A nanobody against a GIY-YIG nuclease family protein

We begin with a nanobody lying across the strands and neighbouring helices of its target, a GIY-YIG nuclease family protein from a Patescibacteria bacterium. Every structure and binding effect here is inferred by computation rather than observed.

The target sequence: MYFVYLLKLVNRKIYTGSTPDIKHRIKEHKLGKCKATKDFRPVKLIWCCIFPKRLQARRFENYLKTGSGQAFRNKRLICN

The starting design: QVQLQESGGGLVQAGGSLRLSCAASGGTLSNMYLAWFRQAPGKAREFAAGILWAPVFTDYEDSVKGRFTISRDNAKNTMYLQMNSLKPEDTAVYYCAAMNVYINADTDDVRLEYYWGKGTQVTVSS

A model of the two together, with the target as the first chain:
Amino acid sequence: MYFVYLLKLVNRKIYTGSTPDIKHRIKEHKLGKCKATKDFRPVKLIWCCIFPKRLQARRFENYLKTGSGQAFRNKRLICN
Amino acid sequence: QVQLQESGGGLVQAGGSLRLSCAASGGTLSNMYLAWFRQAPGKAREFAAGILWAPVFTDYEDSVKGRFTISRDNAKNTMYLQMNSLKPEDTAVYYCAAMNVYINADTDDVRLEYYWGKGTQVTVSS
Repeated sequence: MYFVYLLKLVNRKIYTGSTPDIKHRIKEHKLGKCKATKDFRPVKLIWCCIFPKRLQARRFENYLKTGSGQAFRNKRLICN
Repeated sequence: QVQLQESGGGLVQAGGSLRLSCAASGGTLSNMYLAWFRQAPGKAREFAAGILWAPVFTDYEDSVKGRFTISRDNAKNTMYLQMNSLKPEDTAVYYCAAMNVYINADTDDVRLEYYWGKGTQVTVSS
């Protein structure tokens, strides 16, 4: 089982990631162990989805980082 | 609790088609990852197809790609699997599944929920 997740950063930008262990990975972000987010703490987990396989989660993570994926993300995943 | 019920299975000749349905009750399927798994006799249950939001993100196992089409109708709280060009190796019990993640906004704690149907038999004769 693999997770794709969105973090809201202090600068109001959205970080997209994937992990086999969402609880451990979120702790790492909050403790400043993740280079991409350490300077933008506090971070908040705002969305998460589970996938059966790593490759599926990686493909969806990559999609969410594209222009089309960011538009989908903003309209369907976090607009509520 | 969400309950899933498959229908549409049966006996079909090789080269034929079937459409499976998975209706949900006791909750909505919205915002869940939805999937079909299958289990052939004497084998482990394997992923066949999945959908997060049609048509934006669908996944297929290589052996069914191009022959199977997953879809959903959120208004009917129902997921579908259109199976075309069926082969004897497609013979299996087909299970629908829904996977959800709840996030506690105050603590960022995560709760996982998995819902499974009881399965429907698909038999493809040569």

Numbering runs sequentially along each chain, without an antibody scheme. The binder's CDR3 covers the target's strand residues from L45 to I50, while CDR2 meets a helical surface around target R59, F60 and F72. Between them, binder Y33, F37 and F47 gather around target P52. Each variant is made from the best design so far, which I'll call the working design, and is compared with it.

1. So here's the deal with the W53R and D59R variant: it is predicted to bind worse. Binder W53 rests against target F72, R76 and L77, and binder D59 forms a salt bridge with target R59. Neither new arginine can be placed with confidence, so I can only suggest that positive charges sit poorly beside the target's own arginines. We keep the starting design.

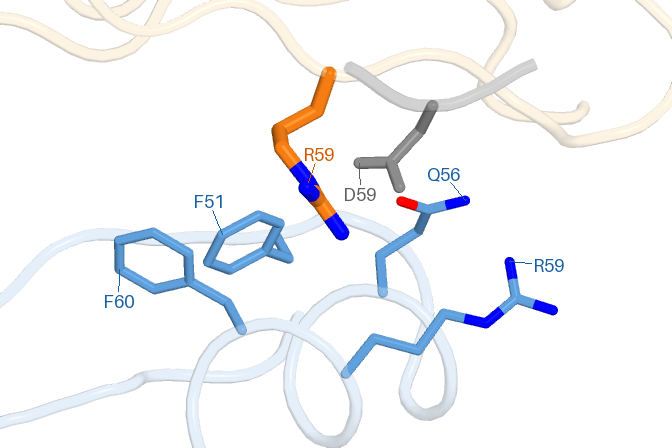
Binder D59R is shown near target F51, Q56, R59 and F60, with the old side chain gray, the new one orange and the target's residues blue. Throughout, dashed lines are the polar contacts of just the one model drawn; some don't hold up in repeat predictions, and the text doesn't count them.

2. Introducing A105Y and L112Y into the binder increases its predicted affinity. In CDR3, A105 only grazes target K44, whereas Y105 makes a backbone hydrogen bond to it and leans on target I46. Binder Y112 keeps the leucine's contacts with target F3 and I50 and adds M1. The rings plausibly cover more hydrophobic surface, though we can't divide the credit. Both replacements enter the working design.

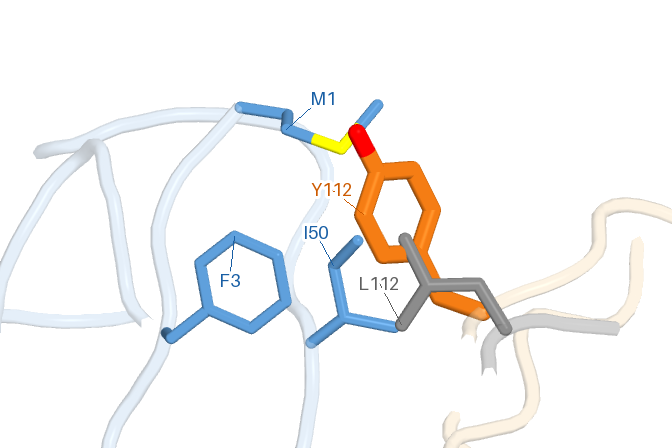
Binder L112Y is shown with target M1, F3 and I50.

3. Within the binder, M99Y and D108W together leave predicted affinity about the same. Binder Y99 reaches target M1 as well as P52. Binder W108 gives up the aspartate's salt bridges to target K30 and K44 and its hydrogen bond to the L45 backbone, but spreads onto I26 and V43. Added packing may offset the lost polar contacts. The working design stays as it is.

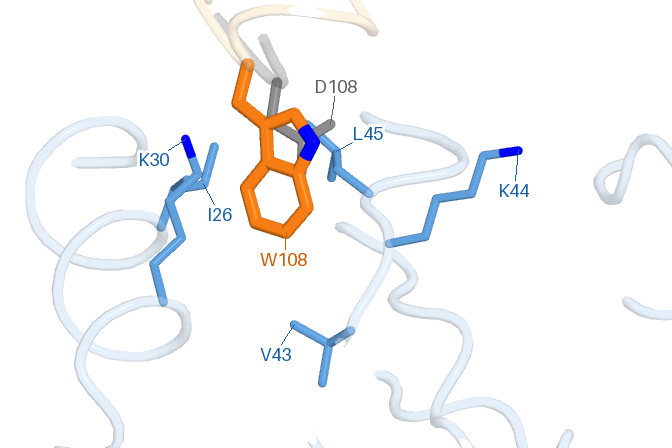
Binder D108W is shown with target I26, K30, V43, K44 and L45.

4. The predicted binding verdict on I103F with Y105E: worsened. Binder F103 picks up target I46, while E105 trades the tyrosine's contacts for packing and a salt bridge with target K44. Meanwhile, binder D108 loses its hold on that lysine and its hydrogen bond to target L45. I infer that a new salt bridge is worth little when the loop's existing contacts are disturbed. Neither replacement is kept.

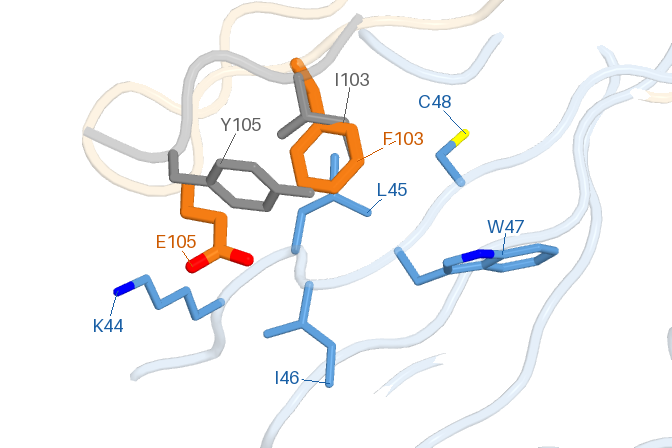
Binder I103F and Y105E are shown with target K44, L45, I46, W47 and C48.

5. I'd call L52I with M99Y a winner for predicted binding. In CDR2, I52 touches target F51 and F60 just as the leucine does. In CDR3, Y99 extends beyond target P52 to M1 and I50. That broader coverage is a tempting explanation, but nearby CDR2 contacts also rearrange, and neither replacement is tested alone. We carry both forward.

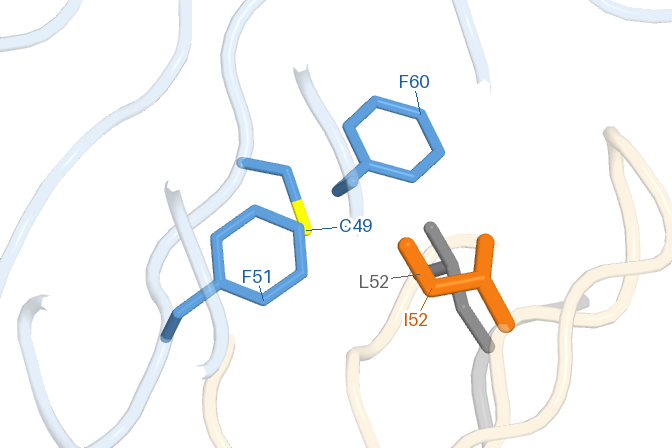
Binder L52I is shown with target C49, F51 and F60.

6. Here's the deal with the A54W and Y105Q variant: it is expected to bind about the same. For all its size, W54 in CDR2 only skims target F72 and K75. Binder Q105 loses the packing against target I46 but retains the backbone hydrogen bond to K44, which suggests the ring is dispensable. The working design is unchanged.

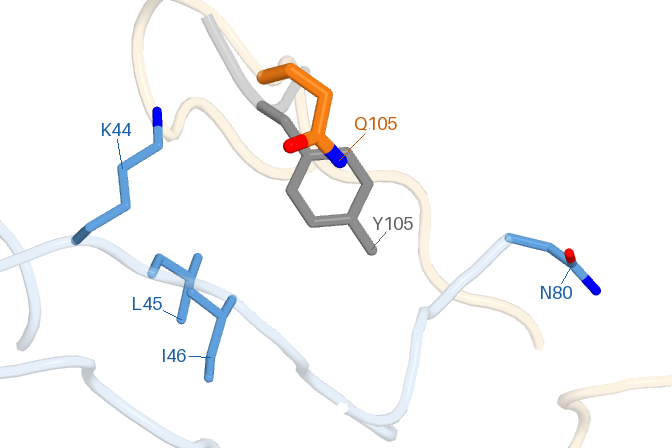
Binder Y105Q is shown with target K44, L45, I46 and N80.

7. Introducing M32A and P55I raises the computed affinity. In CDR1, M32 has no lasting contact with the target, and A32 merely brushes target C49. In CDR2, I55 keeps the proline's contacts with target F60 and F72 but lets go of Y63. These contacts don't explain the gain. Both replacements join the working design.

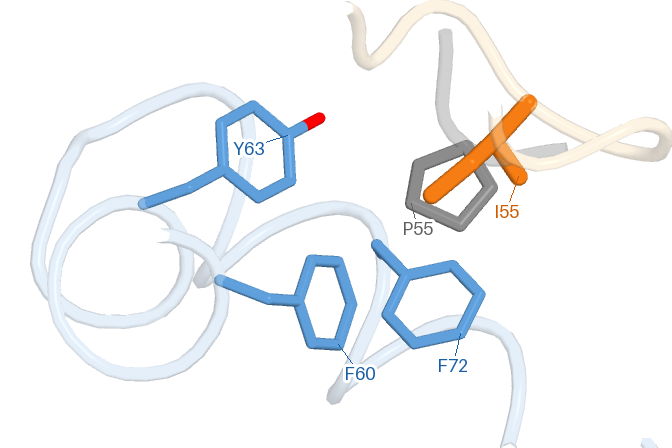
Binder P55I is shown with target F60, Y63 and F72.

8. Within the binder, the Y33K and F57L replacements decrease predicted affinity. In CDR1, K33 still meets target F51 and P52, but brings a charge to a nonpolar patch. In CDR2, F57 spans target R59, F60 and Y63, while L57 reaches only F60. Target R59 also loses its salt bridge with binder D59 and its backbone hydrogen bond with binder Y60. Either missing ring could account for the decline, and we keep both aromatics.

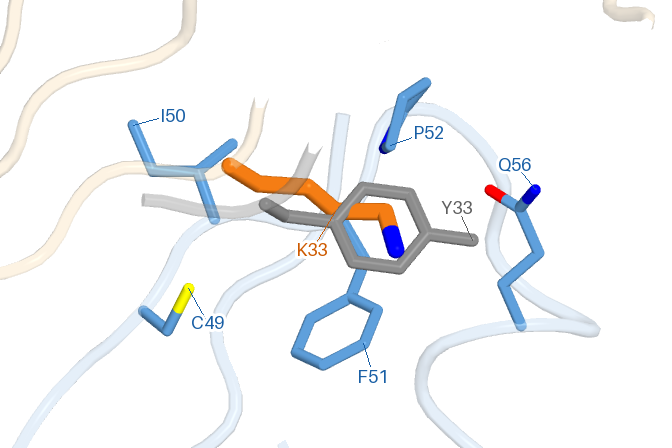
Binder Y33K is shown with target C49, I50, F51, P52 and Q56.

9. The modelled binding verdict on I55A with V56P: steady. Binder A55 holds on to target F72 but loses F60. Binder residue 56 stays at the fringe, near target Y63 and now S68. This stretch of CDR2 seems tolerant, and the working design stands.

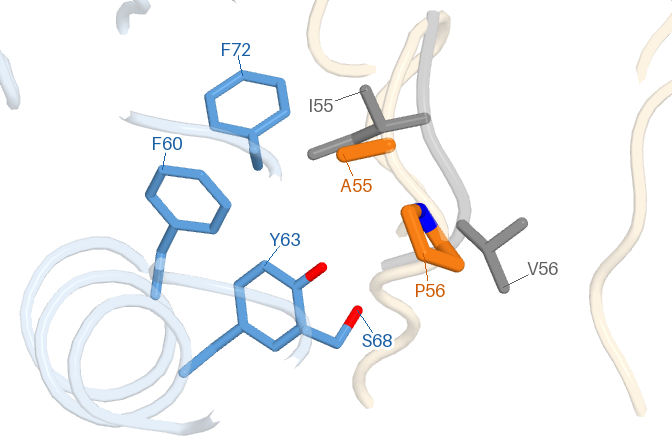
Binder I55A and V56P are shown with target F60, Y63, S68 and F72.

10. I'd call Y99Q with V110D a loser for predicted binding, by a wide margin. Binder Q99 touches target C49 and hydrogen-bonds to the I50 backbone, but abandons M1 and P52. Binder D110 swaps the valine's packing against target I22 for a salt bridge with K23. The whole pose shifts, and binder V101 slips off target C48 and C49 toward W47. Polar contacts appear to be a poor substitute for this packing, and we take neither replacement.

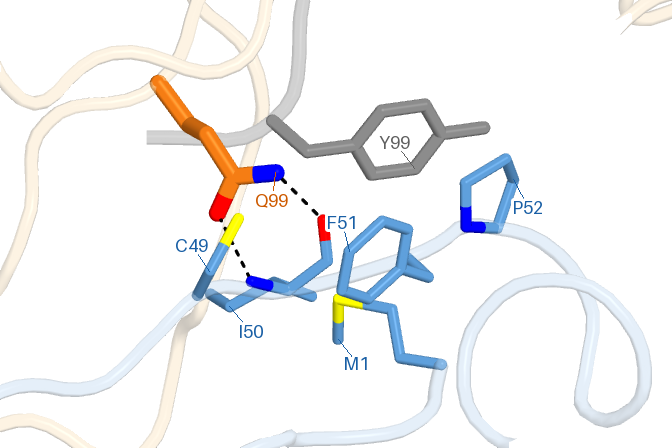
Binder Y99Q is shown with target M1, C49, I50, F51 and P52.

11. So here's the deal with I52L and Y114I: predicted binding is about the same. Binder L52 keeps target F60 and exchanges F51 for W47 and C49. At the end of CDR3, I114 meets target M1 as the tyrosine does. One hydrophobic contact apparently serves as well as another, and we stay with the working design.

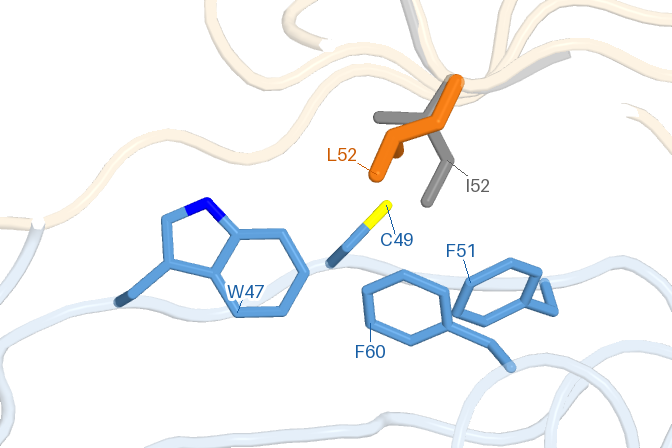
Binder I52L is shown with target W47, C49, F51 and F60.

12. Introducing Y99F and I103F into CDR3 lowers the expected affinity. Binder F99 lacks the hydroxyl but keeps the same neighbours. Binder F103 again adds target I46, and binder D108 again loses its hydrogen bond to target L45, along with packing on K44 and L45. The echo of variant 4 suggests that a ring at 103 unsettles the loop, though Y99F may contribute. Both are set aside.

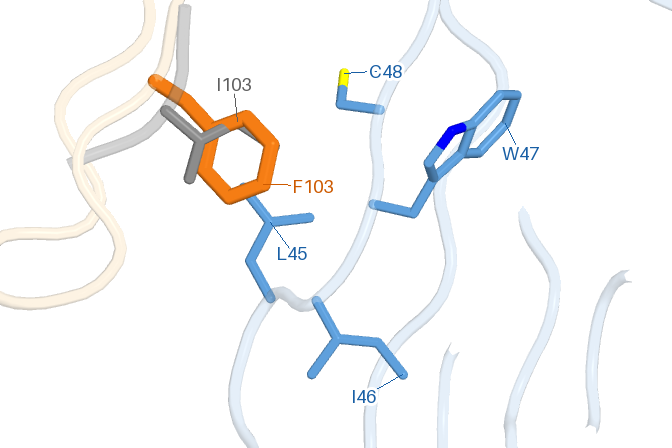
Binder I103F is shown with target L45, I46, W47 and C48.

13. Within the binder, I103M together with D108I reduces modelled affinity. Binder M103 preserves the contacts with target L45, W47 and C48. Binder I108 lies against target I26 and K30, but cannot supply the aspartate's salt bridges or side-chain hydrogen bond. Binder Y105 also comes away from target K44 and I46, so I suspect the loop has lost an anchor. The working design remains.

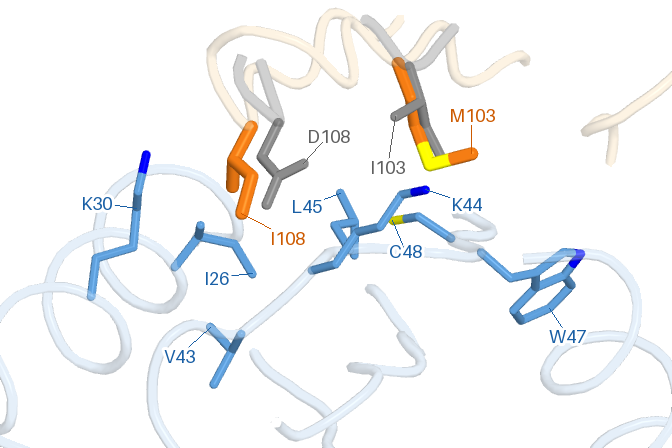
Binder D108I and I103M are shown with target I26, K30, V43, K44, L45, W47 and C48.

14. The computed binding verdict on I52V with F57Y: steady. Binder V52 retains target F51 and F60 and adds W47. Binder Y57 stays against target F60 and Y63, though it leaves R59. Keeping an aliphatic side chain and a ring in these CDR2 positions seems sufficient, but neither replacement is adopted.

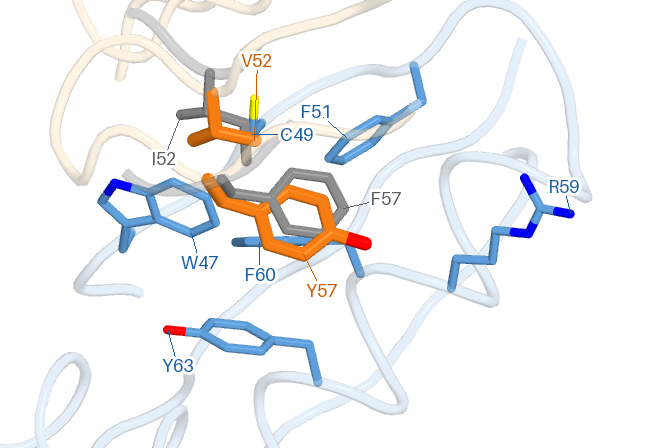
Binder F57Y and I52V are shown with target W47, C49, F51, R59, F60 and Y63.

15. I'd call Y99F with D108Y a loser for expected binding. Binder F99 again keeps its contacts. Binder Y108 lies along target K30, K44 and L45 without the aspartate's polar bonds, and binder Y105 loses its backbone hydrogen bond to K44. A weakened anchor is plausible, perhaps without the compensating reach of the tryptophan in variant 3. But both variants containing Y99F fare worse, so the hydroxyl may matter too. We keep neither replacement.

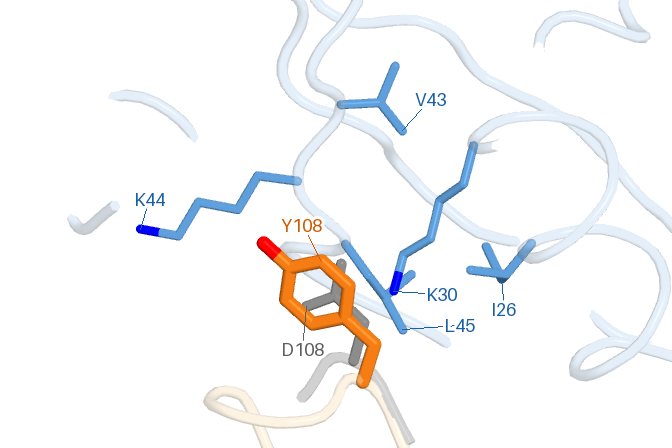
Binder D108Y is shown with target I26, K30, V43, K44 and L45.

16. Here's the deal with I52L and Y105E: the variant is predicted to bind about the same. Binder L52 again touches target W47, C49 and F60. Binder E105 loses target I46 but this time keeps the backbone hydrogen bond to K44. Glutamate is tolerated here, which points toward I103F as the likelier trouble in variant 4. The working design holds.

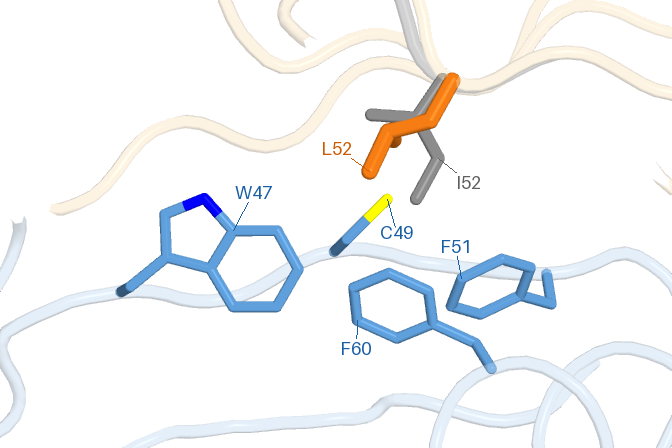
Binder I52L is shown with target W47, C49, F51 and F60.

The best design overall is variant 7, which carries M32A, L52I, P55I, M99Y, A105Y and L112Y. It is predicted to bind far better than the start, and its interface is modelled with confidence.

Its sequence: QVQLQESGGGLVQAGGSLRLSCAASGGTLSNAYLAWFRQAPGKAREFAAGIIWAIVFTDYEDSVKGRFTISRDNAKNTMYLQMNSLKPEDTAVYYCAAYNVYINYDTDDVRYEYYWGKGTQVTVSS

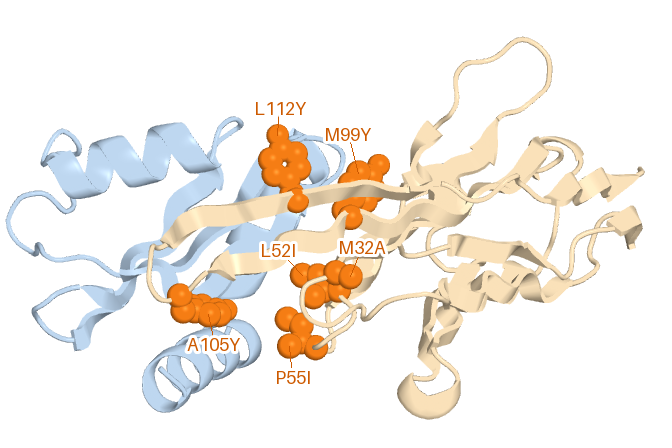
The whole final complex is shown with the target pale blue, the binder pale orange and the side chains that differ from the start as orange spheres.

So what does this target want? Along its strands, the predictions favor hydrophobic cover from CDR3: tyrosines at binder 99 and 112 around target M1 and I50, with binder V101 and I103 over the stretch from L45 to I50. Beside that patch, they favor binder V110 against target I22 and binder D108 paired with target K30 and K44. At binder 105, the backbone hydrogen bond seems to matter more than the side chain.

Toward the helices, the predictions favor rings at binder 33 and 57, an aliphatic residue at 52, and retaining W53 along with D59, the partner of target R59. Binder positions 54 to 56 and 114 look more forgiving.

Since the replacements come in pairs, individual blame remains an inference. Still, the predictions argue against arginines at binder 53 and 59, a ring at 103, and removing the aspartate at 108 without compensation. Above all, they disfavor trading the packing at binder 99 and 110 for polar contacts.